# Fitting a minibinder to a Fusarium SGNH hydrolase-type esterase

This site on a Fusarium SGNH hydrolase-type esterase domain-containing protein posed an awkward chemical problem. It consisted mostly of loops, rich in glycine and in polar and basic side chains, so a binder had to compensate for the water it displaced with little hydrophobic surface to draw on.

The target sequence: MKLLGLVSLASTLHTIAAAPSLDKHSQKFDFSKINKIVSFGDSWTDTRFNTSGAQPSVSNPFGNTGKTSSNGKMWPMYLTTQYNQSSVLLYNMAVGGAVTDVNIVKTGPSDVVTQVNRFDAYLQQQQPSFFPPKRTLYTVFIGINDIYRTINDADQDETVIKIMERLSELTTDLHGHGARQFLFISTPPQSLFPNNVPKPIAPTLKAASENWNKQLQKLLKQLDRKLPHSTFFLFDIVPLITAVTENPTQFPETAVYKSTGFCADYKSGTIAPDFKSENCEYNALEYMYIDGAHPTQGFHQILAKKIAEQLAAGQTITRP

The starting minibinder, 64 residues long: MADNFLKLSDEELAAQFKWLMDTEGYEDADDLFGPNGPFSALSAEDKAKLKARFQAFLEKRRKQ

The two are predicted to dock like this:
């Protein structure tokens, strides 16, 4: 049981069996109980949340935000407020351009290591149980920049293995701070990005993405065995982005797309969502991409919807 | 860590700043060096050095 003011009740009080008993009896993830999302990643997740600015709250679930790579909402925003099953707050640590670890991919400008360290510092400023294990979902969507920046390296496969070891360490660190509910998103095949479609490097990028996703699946199965009382989801983005690229009209959220490309006039964060440049065939919402590497909000919306469906169905790494 | 950018030549660094602006959407020093930007974890000294090189990059880019 439950003690504060430990000095007089002494050290025996830290020996108390307490709260762990509930975790022992609960083995199922329950999406309807998630009240907080903590996100790590890159420009496909980043909402420019500043931990020193306005905090997430019921009336402002995203907290402070800035420019996004979609020229609008990002998938964790949709997951937080449109496909949520309870009141959810988003604590988004993602930073555009990030790699996993700049000591492994040395050309990267920033990394998930720094994001986890920032989260740990933020957590230390909060009251105990601010991120309750059973009510907090931790998301990791990383790899695009790791692959891009290493694509010409002869030892890329070895580098990916080192990155997976680092992700294991970072996940274990989060677990040590109380994290129990994890969602990883696979890396999209960069061969589909408009910047890469016409280029000879596209098959190499496709193969690198496939290897990353194979290693990520292997990693998550290992973590599921190693980390007690934890739930691991792997959302495979590859079938989804492939399906939208082949036929955007098959989903209501992407049926607005009249092109699976982009218009060079559009620059995320500088235009109205439906802005129409006289030099572009369609308005910004009608392109699948805002630039050569970043989807517009229709794709982010269907991504969040499909993630929510998987979470609600309890389709974990061991029960797909 | 991110101090690897300080070791880049001016040409290499200009390519990285161009990528951060054109691909990742960072528009100014506040975006890049602010509390949750890509260079937020640098020391104050290293931020100042890299920021000065960013301002020089912007000036050169504006003239072109």
């Amino acid at each position: 049981m439950k003690l504060l003011g430990l000095v007089s009740l002494a050290s025996t009080l830290h020996t108390i069996a307490a709260a762990p008993s509930l975790d022992k009896h609960s083995q199922k993830f329950d999406f309807s109980k998630i009240n907080k999302i903590v996100s790590f990643g890159d420009s496909w997740t980043d909402t420019r949340f500043n931990t020193s600015g306005a905090q997430p709250s019921v009336s402002n679930p995203f907290g402070n935000t800035g420019k996004t790579s979609s020229n609008g909402k990002m998938w964790p925003m949709y997951l937080t407020t449109q496909y949520n099953q309870s009141s959810v707050l988003l604590y988004n640590m993602a930073v555009g351009g990030a790699v996993t670890d700049v000591n492994i991919v040395k050309t990267g400008p920033s990394d998930v290591v720094t994001q986890v360290n920032r989260f740990d510092a933020y957590l230390q400023q909060q009251q105990p149980s601010f991120f309750p294990p059973k009510r907090t979902l931790y998301t990791v969507f990383i790899g695009i920049n790791d692959i891009y920046r290493t694509i010409n390296d002869a030892d890329q496969d070895e580098t990916v293995i080192k990155i997976m070891e680092r992700l294991s360490e970072l996940t274990t660190d989060l677990h040590g701070h109380g994290a129990r509910q994890f969602l990883f998103i696979s890396t999209p095949p960069q061969s589909l990005f408009p910047n890469n479609v016409p280029k000879p490097i596209a098959p190499t990028l496709k193969a690198a993405s496939e290897n990353w996703n194979k290693q990520l699946q292997k990693l998550l199965k290992q973590l599921d065995r190693k980390l007690p009382h934890s739930t691991f989801f792997l959302f495979d983005i590859v079938p989804l982005i492939t399906a939208v690229t082949e036929n955007p009209t098959q989903f209501p959220e992407t049926a607005v797309y009249k092109s699976t490309g982009f218009c060079a006039d559009y620059k995320s964060g500088t235009i109205a969502p439906d802005f129409k440049s006289e030099n572009c065939e369609y308005n910004a919402l009608e392109y699948m991409y805002i630039d050569g590497a970043h989807p517009t909000q229709g794709f982010h919306q269907i991504l969040a919807k499909k993630i929510a469906e998987q979470l609600a169905a309890g389709q974990t790494i061991t029960r797909p | 860590m991110a101090d690897n950018f300080l070791k880049l030549s001016d040409e290499e660094l200009a390519a990285q700043f161009k990528w951060l602006m054109d691909t990742e959407g960072y528009e100014d020093a506040d975006d890049l060096f602010g509390p949750n930007g890509p260079f937020s974890a640098l020391s104050a000294e290293d931020k100042a050095k890299l920021k000065a090189r960013f301002q020089a990059f912007l000036e050169k880019r504006r003239k072109q």

All structures were computed, and every effect on binding was a judgment from a prediction model's assessment of the interface, not a measurement. A script made each set of edits on the working design, the best one up to that point.

## 1. Gln16 to Asp

Changing Gln16 to Asp in helix 1 was predicted to destabilize the complex severely. The glutamine had hydrogen-bonded to the target's Arg149. Aspartate might have seemed a natural partner for arginine, but it was perhaps too short; the binder could not be placed reliably, so the cause stayed uncertain.

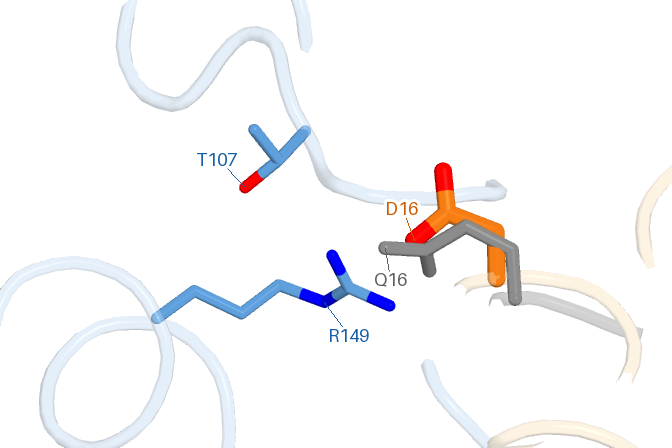
Gln16 to Asp beside target Thr107 and Arg149, with the old side chain gray, the new one orange and target residues blue. Throughout, dashed lines are the polar contacts of just the one model drawn; the text goes by what most predictions agree on, which may be fewer bonds.

## 2. Tyr26 to Phe

With the loop residue Tyr26 changed to Phe, the design ranked far worse. The ring still lay against the target's Arg48 and Gly96, but the hydrogen bond to the Gly96 backbone was gone. That suggested the hydroxyl was an important anchor.

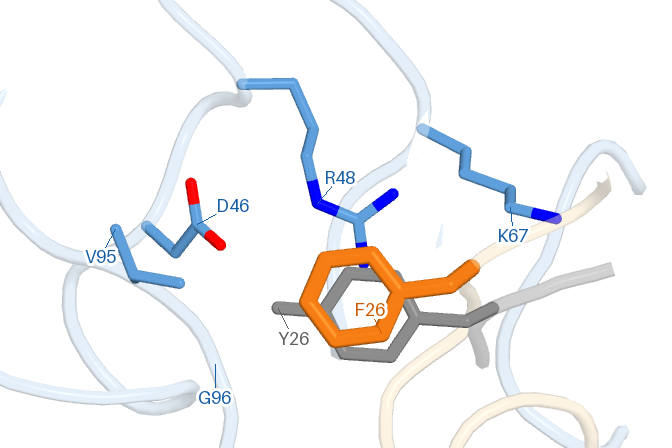
Tyr26 to Phe, with target Arg48, Val95 and Gly96.

## 3. Phe5 to Gly

Phe5 to Gly, in the binder's N-terminal loop, was expected to hurt. The ring had rested on the target's Gly108 and Pro109, whereas glycine held no lasting contact and may have loosened the loop. Losses elsewhere included the salt bridge from binder Asp31 to target Arg48.

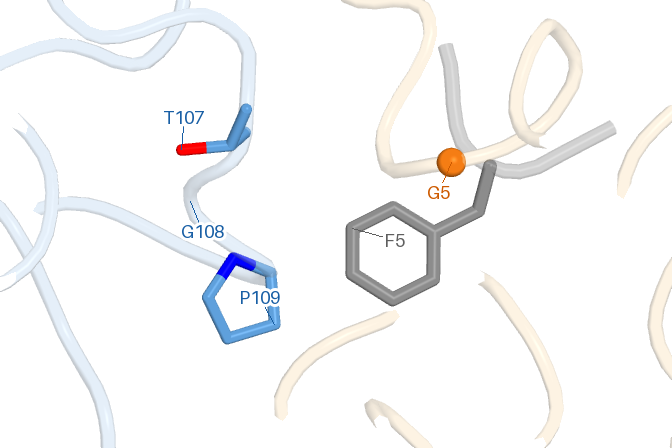
Phe5 to Gly near target Thr107, Gly108 and Pro109.

## 4. Leu20 to Arg and Thr23 to Ile

Predicted affinity fell sharply with Leu20 to Arg and Thr23 to Ile, both in helix 1. The leucine had covered target Pro109, and the threonine's backbone had hydrogen-bonded to target His294. No dependable binding mode emerged. Putting a charge into a nonpolar contact was a plausible cause, though neither edit was tested alone.

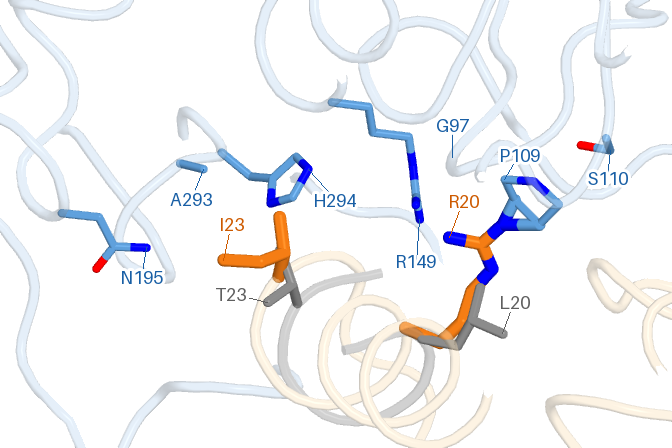
Leu20 to Arg and Thr23 to Ile, with target residues including Pro109 and His294.

## 5. Trp19 to Asp

The design carrying Trp19 to Asp was predicted to bind far more weakly. From helix 1, the indole had spread across the target's Gly97, Asn145 and Arg149. A small carboxylate presumably could not replace that broad surface, and the model found no convincing placement.

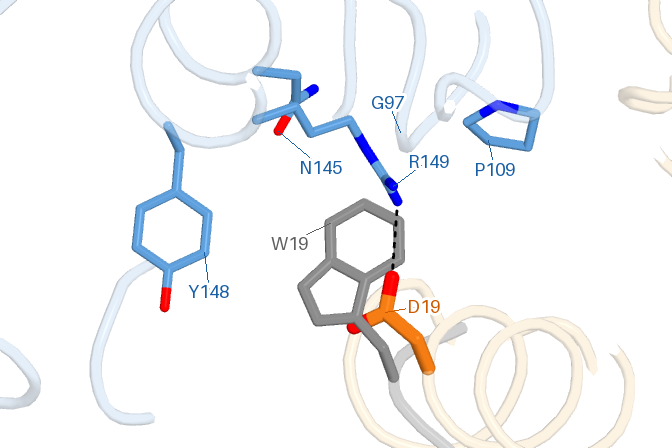
Trp19 to Asp among target Gly97, Asn145 and Arg149.

## 6. Glu24 to Asn and Ala41 to Ser

Together, Glu24 to Asn in helix 1 and Ala41 to Ser in a loop ranked far worse. Asparagine kept the hydrogen bond to the target's Gly97 backbone but lost both the close fit against that glycine and the bond to target Ser43. Binder residue 41 only grazed target Thr114 either way, making the shorter reach at position 24 the likelier, though unproven, cause.

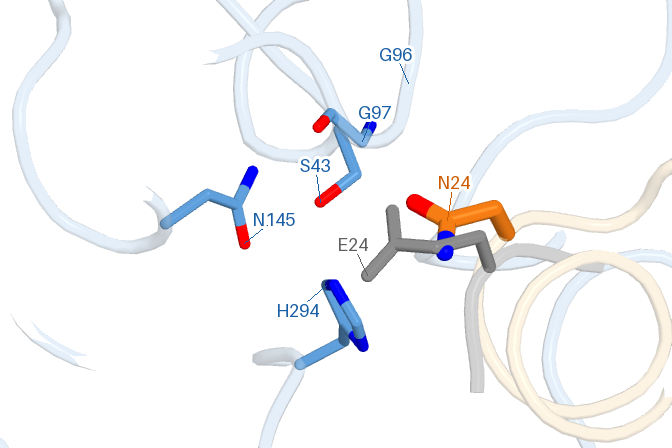
Glu24 to Asn beside target Ser43, Gly96 and Gly97.

## 7. Asn4 to Asp

Asn4 to Asp lowered predicted affinity. This loop asparagine had hydrogen-bonded to the backbone of target Lys106, which the aspartate merely brushed. The amide had probably served as a donor, something a carboxylate could not do.

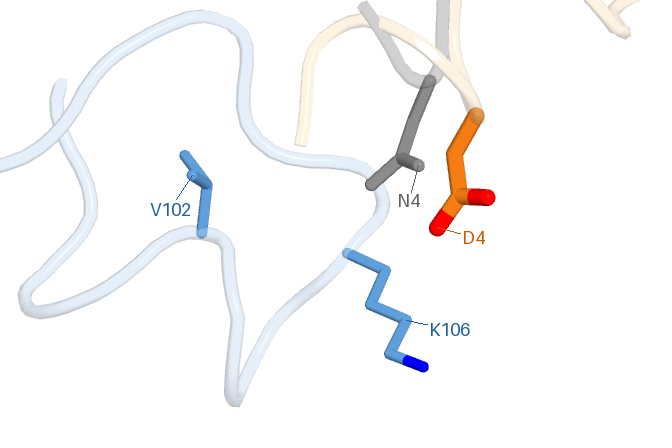
Asn4 to Asp near target Val102 and Lys106.

## 8. Pro35 to Gln

The loop edit Pro35 to Gln left the ranking essentially unchanged and was not kept. Glutamine preserved the contact with target Asn50 and added hydrogen bonds to target Thr51 and Ser52. These may have done little more than replace bonds to water.

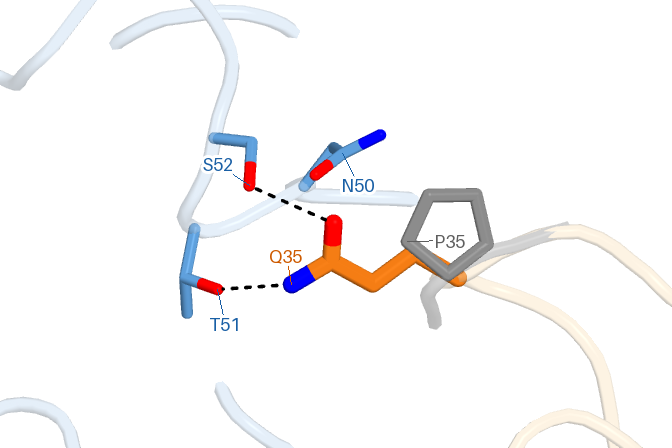
Pro35 to Gln alongside target Asn50, Thr51 and Ser52.

## 9. Ala2 to Leu and Tyr26 to Glu

Two loop edits, Ala2 to Leu and Tyr26 to Glu, were predicted to destabilize the complex greatly. The alanine had touched target Pro109, while the tyrosine had engaged target Arg48 and Gly96. The new binder's position was unresolved. Losing the tyrosine was a reasonable explanation given design 2, but leucine's bulk could have contributed.

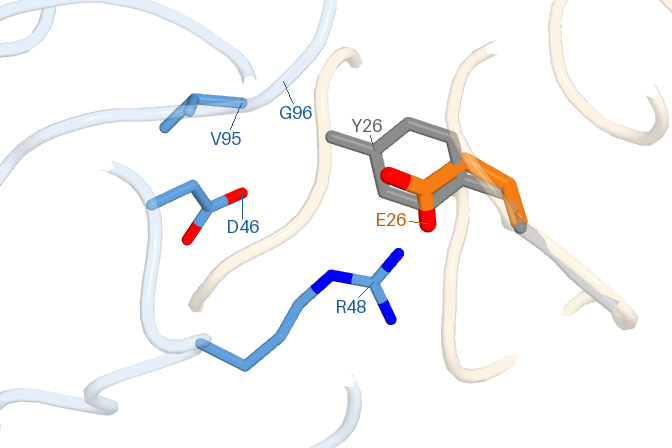
Tyr26 to Glu, laid onto the earlier design's pose, with target Arg48 and Gly96.

## 10. Glu27 to Gly and Pro38 to Ile

Glu27 to Gly with Pro38 to Ile, both in loops, was expected to hurt badly. Glycine gave up the glutamate's contact with target Lys67. The proline had sat against target Val95 and Pro109; isoleucine reached only the valine, and binder Phe39 also left Pro109. New hydrogen bonds elsewhere apparently did not compensate, and the two edits' effects could not be separated.

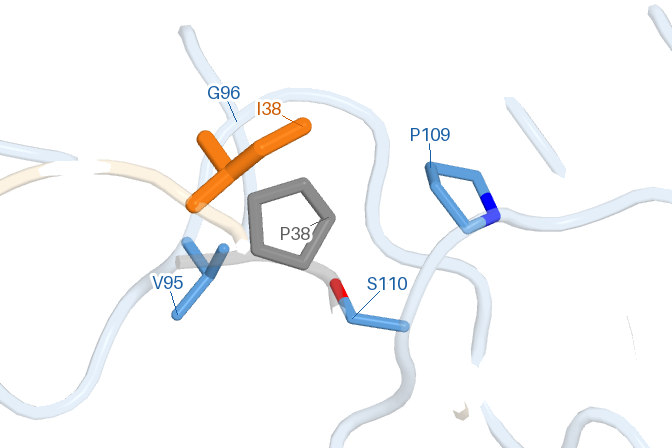
Pro38 to Ile near target Val95 and Pro109.

## 11. Met1 to Tyr and Glu27 to Phe

The design with Met1 to Tyr and Glu27 to Phe ranked far worse. These loop positions had contacted the target's Val102 and Lys67, respectively. Removing an acid beside a lysine may have been costly, but without a trustworthy model of the complex, contacts could not settle it.

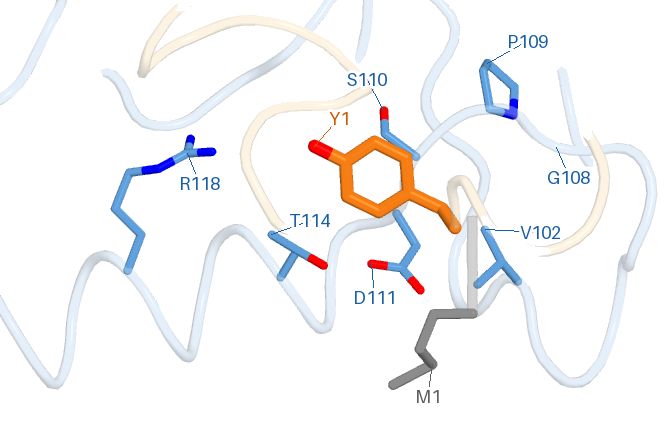
Met1 to Tyr, laid onto the earlier design's pose, with target Val102, Gly108 and Pro109.

## 12. Glu24 to Gln and Asp31 to Glu

Predicted affinity rose with Glu24 to Gln in helix 1 and Asp31 to Glu in helix 2, and both entered the working design. Glutamine retained the hydrogen bonds to target Ser43 and the Gly97 backbone and still fitted against Gly97, suggesting that length mattered more than charge there. The longer acid at position 31 kept the salt bridge to target Arg48 and added one to target Lys67. That bridge could have explained the gain, as could easier desolvation of a neutral amide.

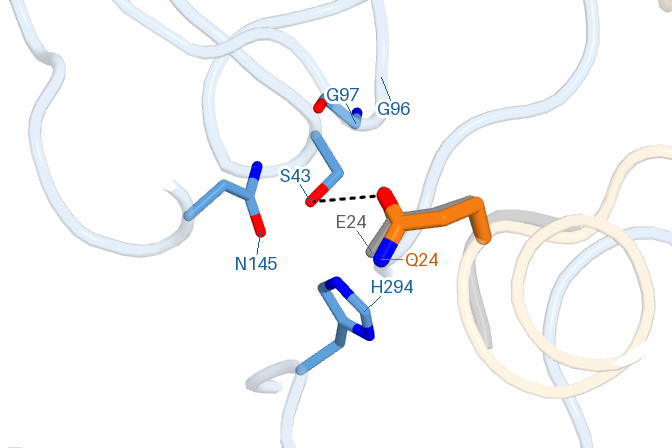
Glu24 to Gln beside target Ser43, Gly97 and His294.

## 13. Phe5 to Gln

Phe5 to Gln was predicted to stabilize the complex further and was carried forward. The ring's contact with target Gly108 and Pro109 gave way to a hydrogen bond to the Gly108 backbone. Binder Asn4 and Gln16 also gained bonds to the backbone of target Val102 and Thr107, respectively. Unlike glycine, glutamine seemed to offer this target loop a useful substitute for the ring.

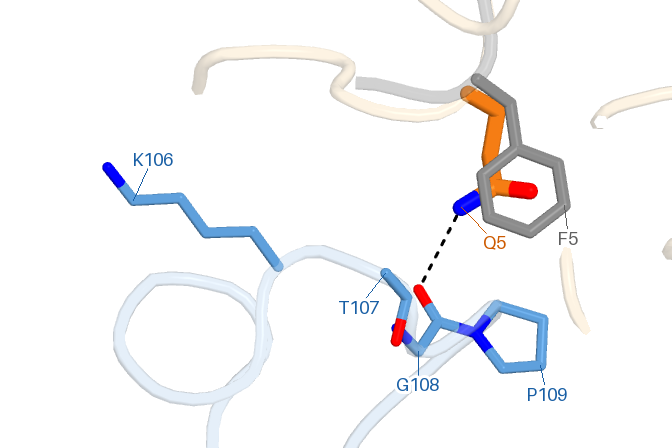
Phe5 to Gln near target Thr107, Gly108 and Pro109.

## 14. Thr23 to Lys and Ser40 to Asp

With Thr23 to Lys in helix 1 and Ser40 to Asp in a loop, the binder was predicted to bind far more weakly than the working design. Lysine, like the threonine by this stage, only skimmed the target around Asp291 and His294. Aspartate turned the serine's hydrogen bond to target Arg118 into a salt bridge. However, binder Glu31 lost its bridge to target Lys67, and binder Asn36 switched from the backbone of target Arg48 to that of Phe49. This rearrangement, which either edit could have caused, may have outweighed the new ion pair.

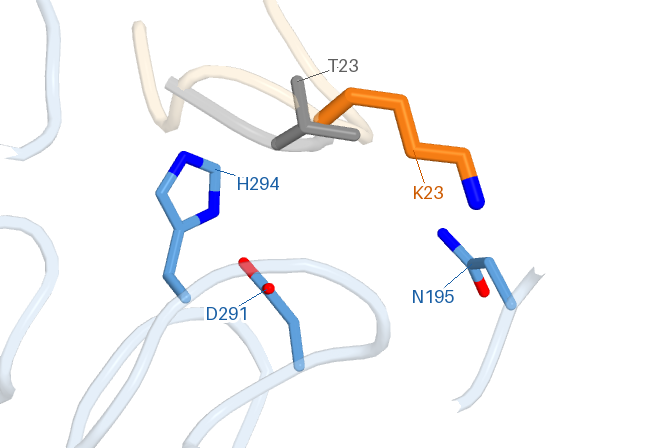
Thr23 to Lys near target Asn195, Asp291 and His294.

## What the predictions favored

Design 13 was the best overall. Carrying Phe5 to Gln, Glu24 to Gln and Asp31 to Glu, it ranked far better than the start and had a confidently predicted interface.

Its sequence: MADNQLKLSDEELAAQFKWLMDTQGYEDADELFGPNGPFSALSAEDKAKLKARFQAFLEKRRKQ

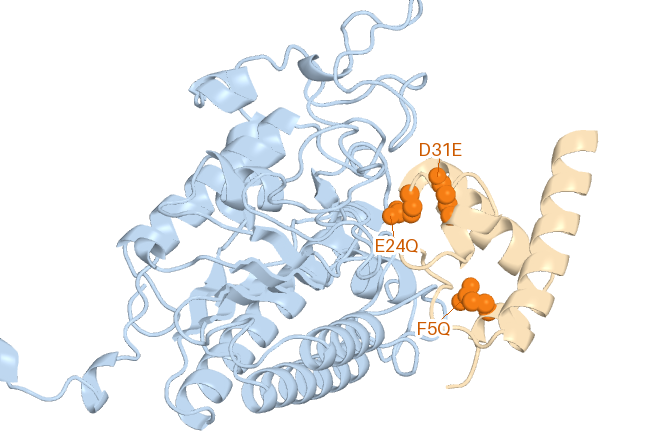
The whole final complex, with the target pale blue, the binder pale orange and side chains that differ from the start as orange spheres.

The predictions favored neutral side chains that hydrogen-bonded to the target's loop backbone: amides at binder positions 4, 5 and 16, tyrosine at 26, and a glutamine at 24 long enough to reach target Ser43 as well. Binder Trp19, Leu20 and Phe39 supplied nonpolar cover for target Pro109, while glutamates at 27 and 31 paired with target Lys67, the latter also with Arg48.

They disfavored aspartate at binder positions 4, 16 or 19, glycine at 5, and loss of the hydroxyl at 26. Less certainly, since the edits came in pairs, they argued against shortening residue 24, charging residue 20, replacing Pro38 or removing the acid at 27. An added hydrogen bond or salt bridge did not guarantee a predicted gain, particularly when established contacts were disturbed.